# Designing a Minibinder for a Pectinesterase Inhibitor Domain, Change by Change

The target is a pectinesterase inhibitor domain-containing protein from the plant *Lithospermum erythrorhizon*. The site is a helical surface of mixed character. Acidic residues (E86, D103, E106, E109, D125, E129) sit among basic ones (R79, K94, K113, K117), with two aromatic residues, Y102 and F118, between them. A binder has to answer charges of both signs while still covering greasy surface.

Every structure and outcome described here was computed by a model; none was measured in a laboratory.

Target sequence: MKNLLSYYTTLSFLLLASQINADIVDSTCKGTPNYKLCVDILRKDPRSSTADIKGLALITVNALQAHTIETLGKIKNLRKSMPGLEVTLSGCKKNYDVVVNYDIPEAFEGLQKGNAKFAESGVADAAVEAELCEGSFGGSKSPLNEANKLEGEIANVARQIIRKLL

The starting binder has 75 residues. It meets the target mainly through its first and third helices, with help from the loop just before the third.

Starting binder: SEEEKEFEIHQQFKSLLRRVAKKLSAAKENGASEEEKEELYKELKELEEIAEKSEEFSPFMERQRNKLKEQVDNL

Modelled complex:
């Protein structure tokens, strides 16, 4: 029969293991420009429970990739529903195509080869592309404003985690 | 240093790569003149020359360039 002592010992171990991993994610995210976003990304991904700093960086680059693909989908829908913005939305597609096809693979390659500077360059340029998309609306708030903002924020979170590998 | 040289090669490569990728995206949407296609191929050759300078990342850079070249071939 499992007794109360065994139950308490198992519960204590689970709480301690959870606290240790939360400290690593917490300390990593405190170094980023958006602590809450960083924690949300990392704690949502079950791989964070066993990840080192490189693993945490990979998880944030994966989140950047997912958001980039999602935003390309939004651009496609907006081009259909807002034909008056075709020129700017077509430009935004160009920006996000560069991110998904070149910047994201660059970040993954840098992390795989243990070259943090190479990887940092990829996510930094992803943020630049989102900023260029938003800027193409000439100071007016674009229909992609929140998506562009989040792309930049995820990219900058990834960038700061990657810099811990320098 | 060798690390600084590799990073400079990388920055040179990606600056041109990103510019070519955007030109290609525009060409796919709007079409390209023969002159524009010739310029794209010239820039693809330039990308190849830059990639050859990298000791660590040349195979990766060539893969990225080949993605562009395949799309230019289909214009």
């Amino acid at each position: 029969m499992k007794n109360l002592l065994s139950y308490y010992t198992t519960l204590s171990f689970l709480l301690l293991a959870s606290q240790i991993n939360a400290d690593i994610v917490d300390s990593t995210c405190k170094g980023t420009p958006n602590y809450k976003l960083c924690v949300d990304i990392l704690r949502k991904d079950p791989r964070s429970s066993t990840a080192d700093i490189k693993g945490l960086a990979l998880i944030t680059v994966n989140a950047l990739q997912a958001h980039t693909i999602e935003t390309l989908g939004k651009i496609k829908n907006l081009r259909k529903s807002m034909p008056g913005l075709e020129v700017t939305l077509s430009g935004c597609k160009k920006n996000y195509d560069v991110v998904v096809n070149y910047d994201i693979p660059e970040a993954f390659e840098g992390l795989q080869k243990g070259n943090a500077k190479f990887a940092e360059s990829g996510v930094a340029d992803a943020a630049v592309e989102a900023e260029l998309c938003e800027g193409s609306f000439g100071g007016s708030k674009s229909p992609l404003n929140e998506a562009n903002k989040l792309e930049g924020e995820i990219a900058n979170v990834a960038r700061q985690i990657i810099r811990k590998l320098l | 240093s060798e690390e600084e040289k590799e990073f400079e090669i990388h920055q040179q490569f990606k600056s041109l790569l990103r510019r070519v990728a955007k030109k290609l995206s525009a060409a796919k949407e709007n079409g390209a003149s023969e002159e524009e296609k010739e310029e794209l191929y010239k820039e693809l050759k330039e990308l190849e020359e830059i990639a050859e300078k990298s000791e660590e990342f040349s195979p990766f850079m060539e893969r990225q360039r080949n993605k562009l070249k395949e799309q230019v071939d289909n214009l």

Each trial below made its changes to the parent sequence, meaning the best design up to that point.

## Trial 1: R63→Y + L68→V

Both changes fell on the binder's helix 3. R63 formed a salt bridge with target E109, and L68 rested against target Y102.

The pair was predicted to be damaging, and the parent sequence stayed as it was. Y63 made no lasting contact with the target, while V68 still touched Y102. Nearby, binder Q64 lost its hydrogen bond to the backbone of Y102. A likely contributor is charge: tyrosine cannot replace arginine's positive charge opposite E109.

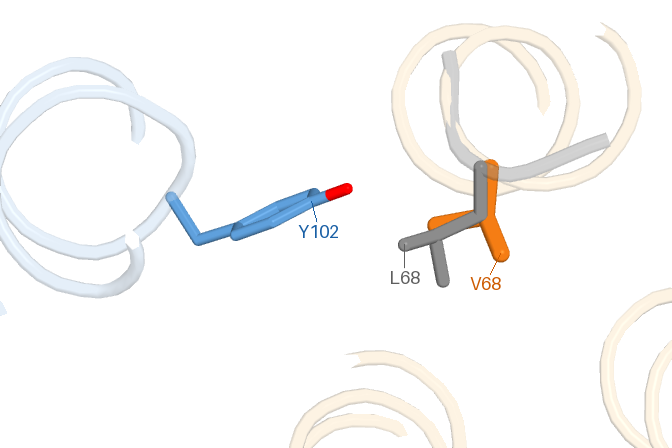
L68→V on the binder, with the old side chain in gray, the new one in orange and target residue Y102 in blue. Each close-up shows one of several predicted models, with close polar atoms joined by dashes; some don't hold up in repeat predictions, and the text doesn't count them.

## Trial 2: Q11→N + F57→Y

Q11, on helix 1, hydrogen-bonded to target S121. F57, in the loop before helix 3, lay against target E109, K113, N115 and F118.

This version scored below the parent, so neither change was kept. N11 lost the link to S121, perhaps because asparagine's side chain is shorter than glutamine's. Y57 gained a hydrogen bond to N115 and stayed against N115 and F118, but no longer touched E109 or K113. The trial cannot say which change mattered more.

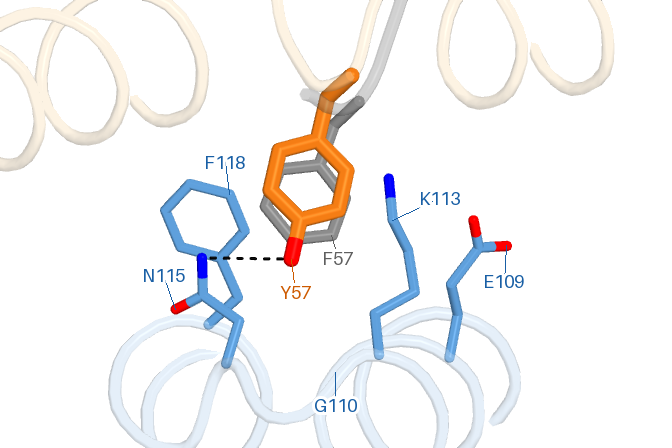
F57→Y on the binder, near target residues E109, G110, K113, N115 and F118.

## Trial 3: F60→N + L68→V

F60, on helix 3, sat against target P105, E106, E109 and F118. L68 was again the residue beside Y102.

Predicted affinity fell sharply, and the parent sequence was retained. The model could not place this variant reliably, so there are no new contacts to interpret. Asparagine is smaller and more polar than phenylalanine, which probably suits a spot beside P105 and F118 poorly, though V68 was changed at the same time.

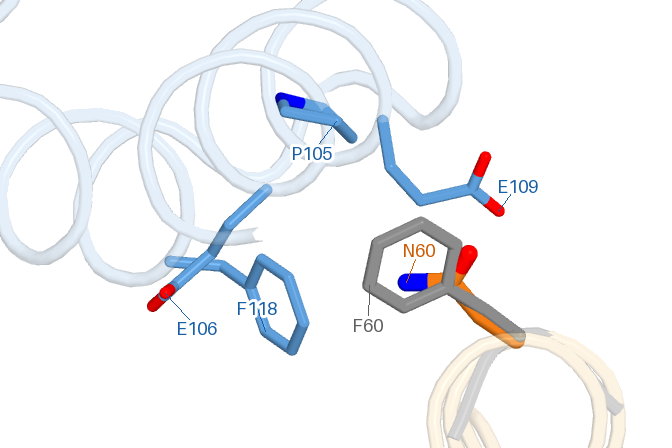
F60→N laid onto the earlier design's pose, with target residues P105, E106, E109 and F118.

## Trial 4: R18→K + F57→L

On helix 1, R18 formed a salt bridge with target E129 and also touched V98 and D125. F57 still covered E109, K113, N115 and F118 from its loop.

Together the changes were predicted to be advantageous, and both K18 and L57 entered the parent sequence. K18 formed salt bridges with three target acids, D103, D125 and E129, and lay against V98 and Y102. L57 kept only a slight contact with F118. The wider set of charge pairs at K18 may explain the gain, but L57 arrived with it and its share is unknown.

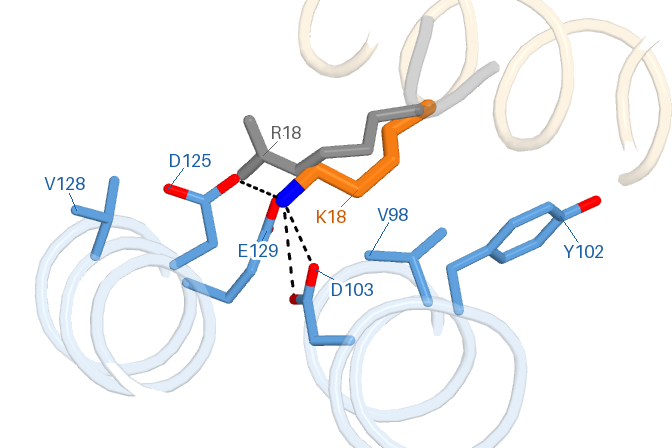
R18→K on the binder, near target residues V98, Y102, D103, D125, V128 and E129.

## Trial 5: L17→F + S25→A

Both positions are on helix 1. L17 lay against target Y102, and S25 made only a light contact with target K94.

The new version was predicted to bind better than its parent, so F17 and A25 were carried forward. F17 stayed on Y102, and A25 touched K94 as lightly as the serine had. Elsewhere, binder K14 gained contact with D125, while M61 lost contact with Y102. One plausible reason for the gain is that phenylalanine offers Y102 a larger, aromatic partner than leucine did.

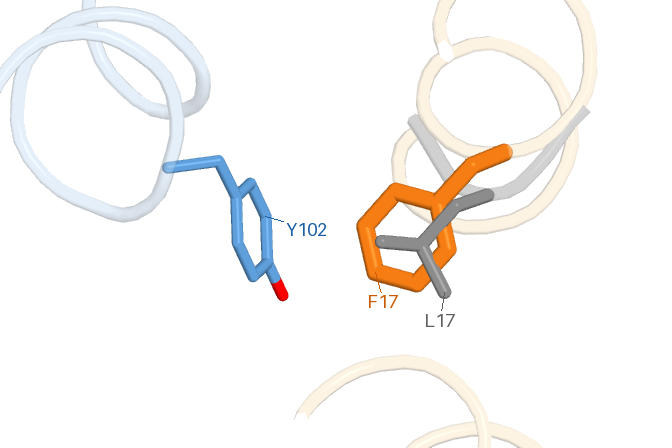
L17→F on the binder, against target residue Y102.

## Trial 6: K14→H + F60→V

K14, on helix 1, formed salt bridges with target D103, E106 and D125 and hydrogen-bonded to S121. F60 touched Y102, P105 and E106, and its backbone hydrogen-bonded to E109.

The combination was predicted to be strongly damaging and was dropped. No trustworthy placement emerged, so the new contacts are unknown. Histidine is mostly uncharged at neutral pH and valine is much smaller than phenylalanine; either loss could have hurt.

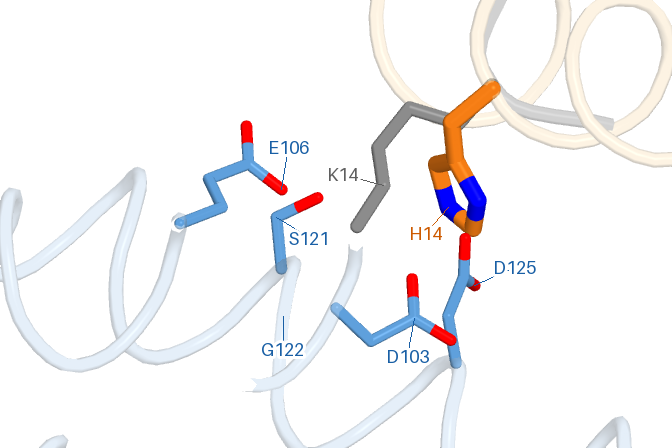
K14→H laid onto the earlier design's pose, with target residues D103, E106, S121, G122 and D125.

## Trial 7: Q11→I + F60→W

Q11 now hydrogen-bonded to both S121 and D125 on the target. F60 held the same contacts as in the previous trial's parent.

Predicted affinity fell, and the parent sequence did not change. W60 kept every contact of the phenylalanine and added a hydrogen bond to the backbone of Y102. I11, by contrast, had no lasting contact. Isoleucine's side chain cannot hydrogen-bond, which probably makes it a poor match for S121 and D125. The extra contact at position 60 did not make up the difference.

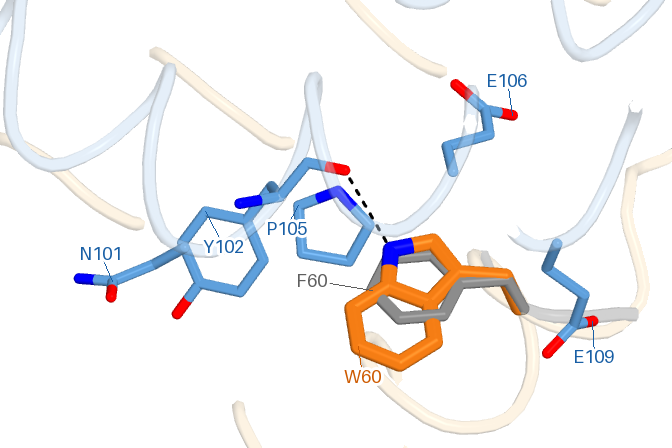
F60→W on the binder, near target residues N101, Y102, P105, E106 and E109.

## Trial 8: E56→V + F60→K

E56, in the loop before helix 3, formed a salt bridge with target K117. F60 was still the residue against Y102, P105 and E106.

This variant scored far below the parent and was set aside. Again the model offered no dependable pose. Valine removes the negative charge that faced K117, and lysine replaces an aromatic ring with a charged chain. Both are plausible faults, and the trial does not separate them.

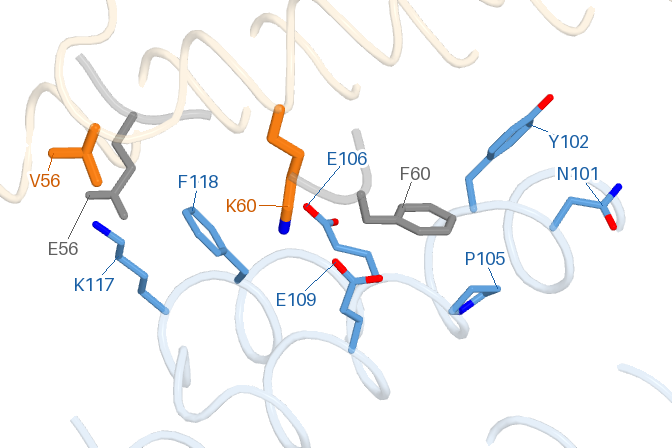
E56→V and F60→K laid onto the earlier design's pose, with target residues N101, Y102, P105, E106, E109, K117 and F118.

## Trial 9: K18→S + E29→M

K18 held its salt bridges to D103, D125 and E129. E29, further along helix 1, formed one with target K94.

The two changes were predicted to be very damaging, and neither was adopted. S18 made no lasting contact, and M29 only grazed target S90. Binder H10 gained a hydrogen bond to Y102, but that did not compensate. The likeliest reason is the loss of charge pairing at both positions, since neither serine nor methionine carries a charge.

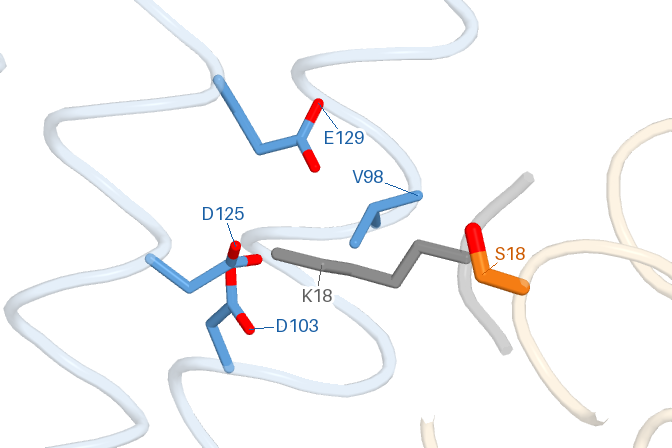
K18→S on the binder, near target residues V98, D103, D125 and E129.

## Trial 10: H10→Y + Q64→G

H10, on helix 1, hydrogen-bonded to target E106 and touched F118. Q64, on helix 3, lay against Y102.

The result was a steep predicted loss, and the parent sequence stood. The variant had no pose firm enough to read contacts from. Glycine has no side chain to cover Y102, which may be part of the problem, but the effect of Y10 cannot be told apart from it.

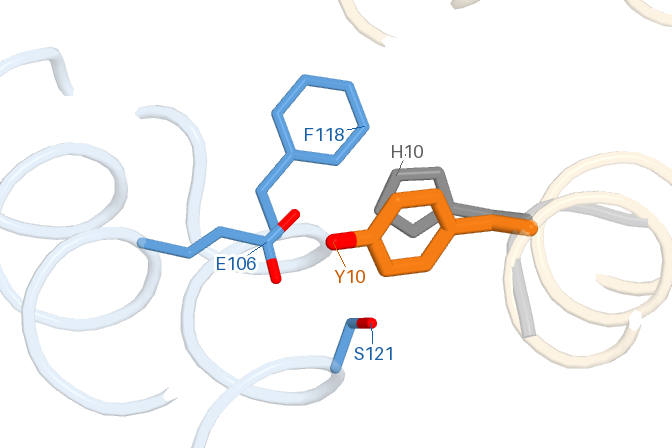
H10→Y laid onto the earlier design's pose, with target residues E106, F118 and S121.

## Trial 11: P59→D + M61→R

Both residues sit near the start of helix 3. P59 touched target F118, and M61 touched target E106.

The pair scored above the parent, and D59 and R61 were carried forward. Their own contacts were slight: D59 came near K113, and R61 near Y102. Larger differences appeared on helix 1, where binder F7 moved onto K117 and F118 and F13 reached Y102, while Q11 lost its hydrogen bond to D125. These contacts do not clearly explain the improvement.

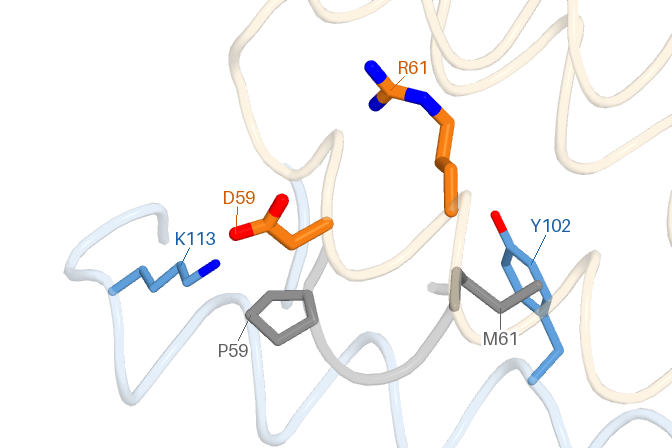
P59→D and M61→R on the new pose, with the old binder laid over it and target residues Y102 and K113.

## Trial 12: Q64→T + K67→W

Q64 now hydrogen-bonded to the backbone of target N101 and lay against Y102. K67, one helical turn along, had no lasting contact.

These changes were predicted to be tolerated, with no real difference from the parent, which was kept. T64 stayed on Y102 but lost the hydrogen bond, while W67 gained contact with N101. The loss and the gain may roughly have cancelled.

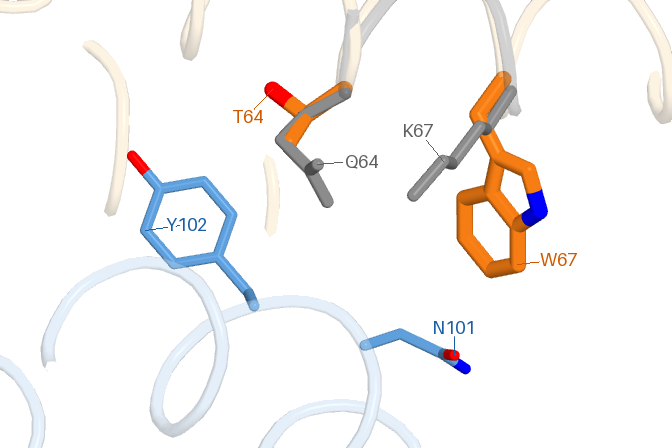
Q64→T and K67→W on the binder, near target residues N101 and Y102.

## Trial 13: F7→W + E56→D

F7, on helix 1, covered K117, F118 and S121. E56 hydrogen-bonded to N115 and touched N115 and F118.

The variant was predicted to bind worse, and the parent sequence remained in place. W7 reached the same three target residues. D56 kept its hydrogen bond to N115 and its contact with F118, though it covered N115 less. Such small differences do not account well for the drop.

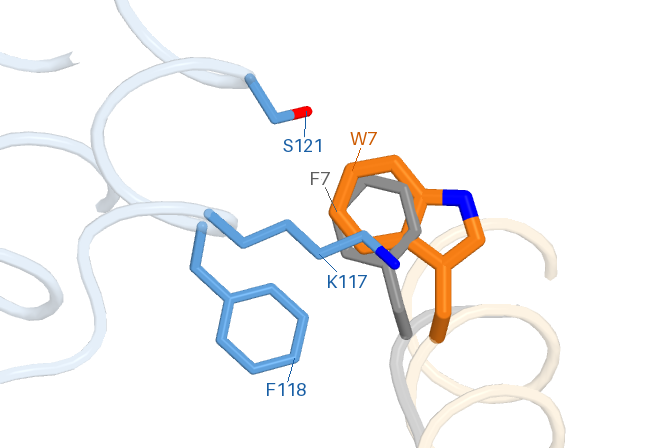
F7→W on the binder, near target residues K117, F118 and S121.

## Trial 14: E55→G + Q64→T

E55, in the loop, had no lasting contact with the target. Q64 was again bonded to the backbone of N101 and resting on Y102.

Predicted affinity fell, so both changes were discarded. G55 also touched nothing, and T64 again kept Y102 but lost the hydrogen bond. Since T64 had been tolerated beside W67, G55 may have contributed; glycine tends to make a loop more flexible. That remains a guess.

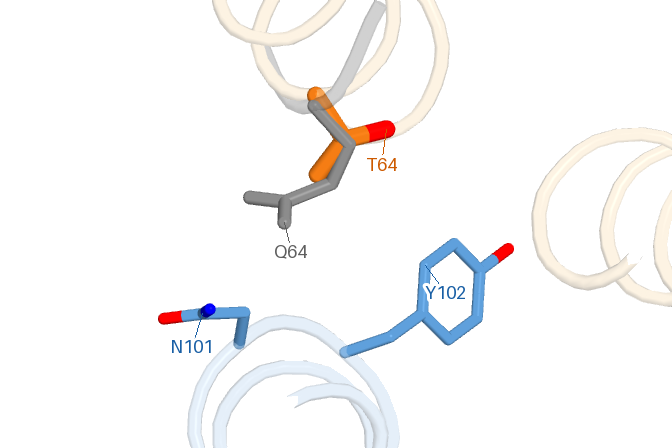
Q64→T on the binder, near target residues N101 and Y102.

## Trial 15: K14→N + K18→S

K14 formed salt bridges with E106 and D125, hydrogen-bonded to S121 and touched Y102. K18 paired with D103 and E129 and lay against V98.

This double change was predicted to be severely damaging and was rejected. N14 still hydrogen-bonded to E106 and S121, and S18 to E129, but the binder shifted on the target and F7 left K117 and F118. The hydrogen bonds were apparently a poor substitute for two positive charges facing acidic residues.

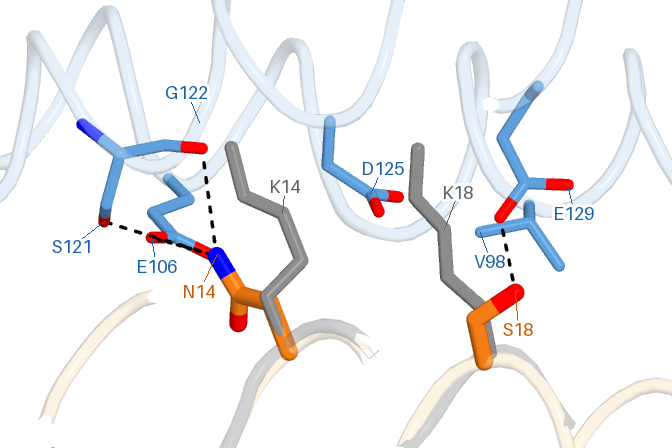
K14→N and K18→S on the new pose, with the old binder laid over it and target residues V98, E106, S121, G122, D125 and E129.

## Trial 16: S33→P + K67→W

S33 lies in a loop away from the target, and K67 had no lasting contact either.

The outcome was level with the parent, which was kept. P33 remained clear of the target, and W67 touched N101 as before. One added contact at the edge, even from a large aromatic residue, apparently brought no predicted benefit.

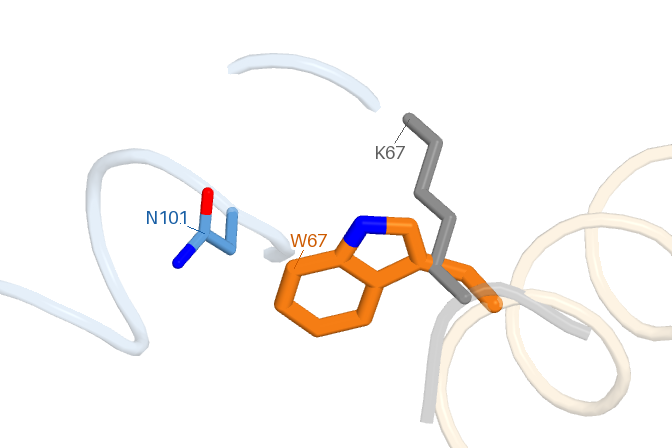
K67→W on the binder, near target residue N101.

## Trial 17: F17→R + F60→I

F17 lay against Y102. F60 touched Y102, P105, E106 and E109.

The pair was predicted to bind much worse, leaving the parent sequence unchanged. R17 still touched Y102, but I60 did not, and binder F13 and K14 lost contact with it too. K18 gained a salt bridge with D125, without rescuing the design. Removing two aromatic side chains from around Y102 is the likely cause, though their separate costs are unknown.

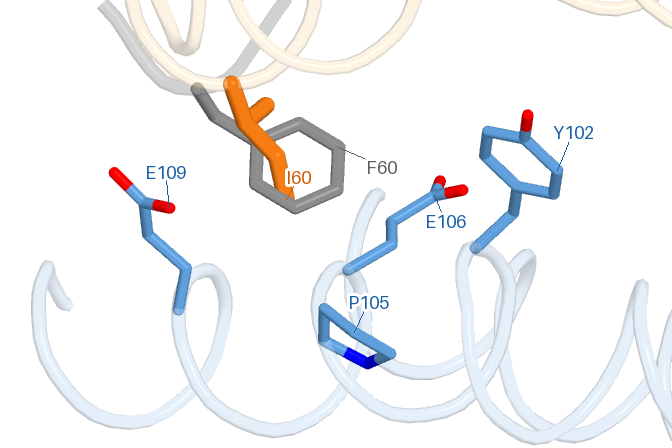
F60→I on the binder, near target residues Y102, P105, E106 and E109.

## The final design

The best design overall was the one reached in trial 11. It carries L17→F, R18→K, S25→A, F57→L, P59→D and M61→R, and is predicted to bind far better than the starting binder.

Final binder: SEEEKEFEIHQQFKSLFKRVAKKLAAAKENGASEEEKEELYKELKELEEIAEKSEELSDFRERQRNKLKEQVDNL

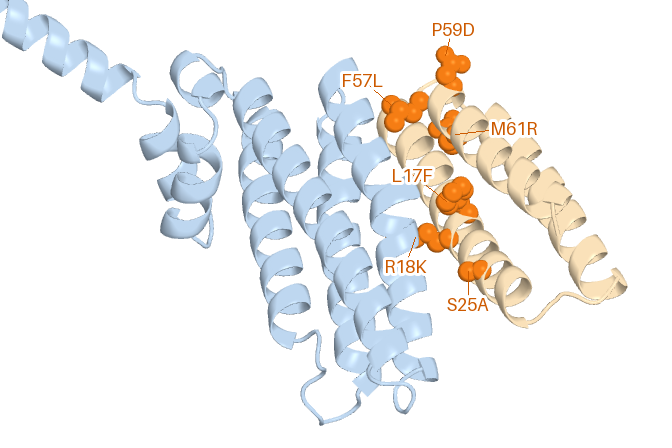
The whole final complex, with the target in pale blue, the binder in pale orange and the side chains that differ from the start as orange spheres.

## What this target wants from a binder

The predictions favor positive charge on helix 1 facing the target's acids. Lysine at 14 and 18 answers D103, E106, D125 and E129, and every trial that removed either charge scored far lower, always with a second change present. At position 11, glutamine looks better than asparagine or isoleucine, both of which lost the link to S121.

Around Y102, the predictions favor aromatic side chains. Phenylalanine at 17 came with a gain, and arginine there with a large loss. Position 60 seems the least forgiving: asparagine, valine, lysine and isoleucine all appeared in sharply worse designs, and even tryptophan in a worse one. Each had a partner change, but phenylalanine is the safest choice.

The target's basic residues call for the opposite charge. Glutamate at 56 meets K117 or N115, and neither valine nor aspartate came out ahead. Glutamate at 29 can pair with R79 or K94. R63, opposite E109, also looks worth keeping.

Other positions allow more freedom or leave more doubt. Leucine at 57 was accepted alongside K18, threonine at 64 gave mixed results, and tryptophan at 67 added contact without benefit. Aspartate at 59 and arginine at 61 helped as a pair, for reasons the contacts leave open.

What the predictions advise against is trading the helix 1 lysines for neutral residues, shrinking or charging position 60, and counting a new contact as an improvement in itself.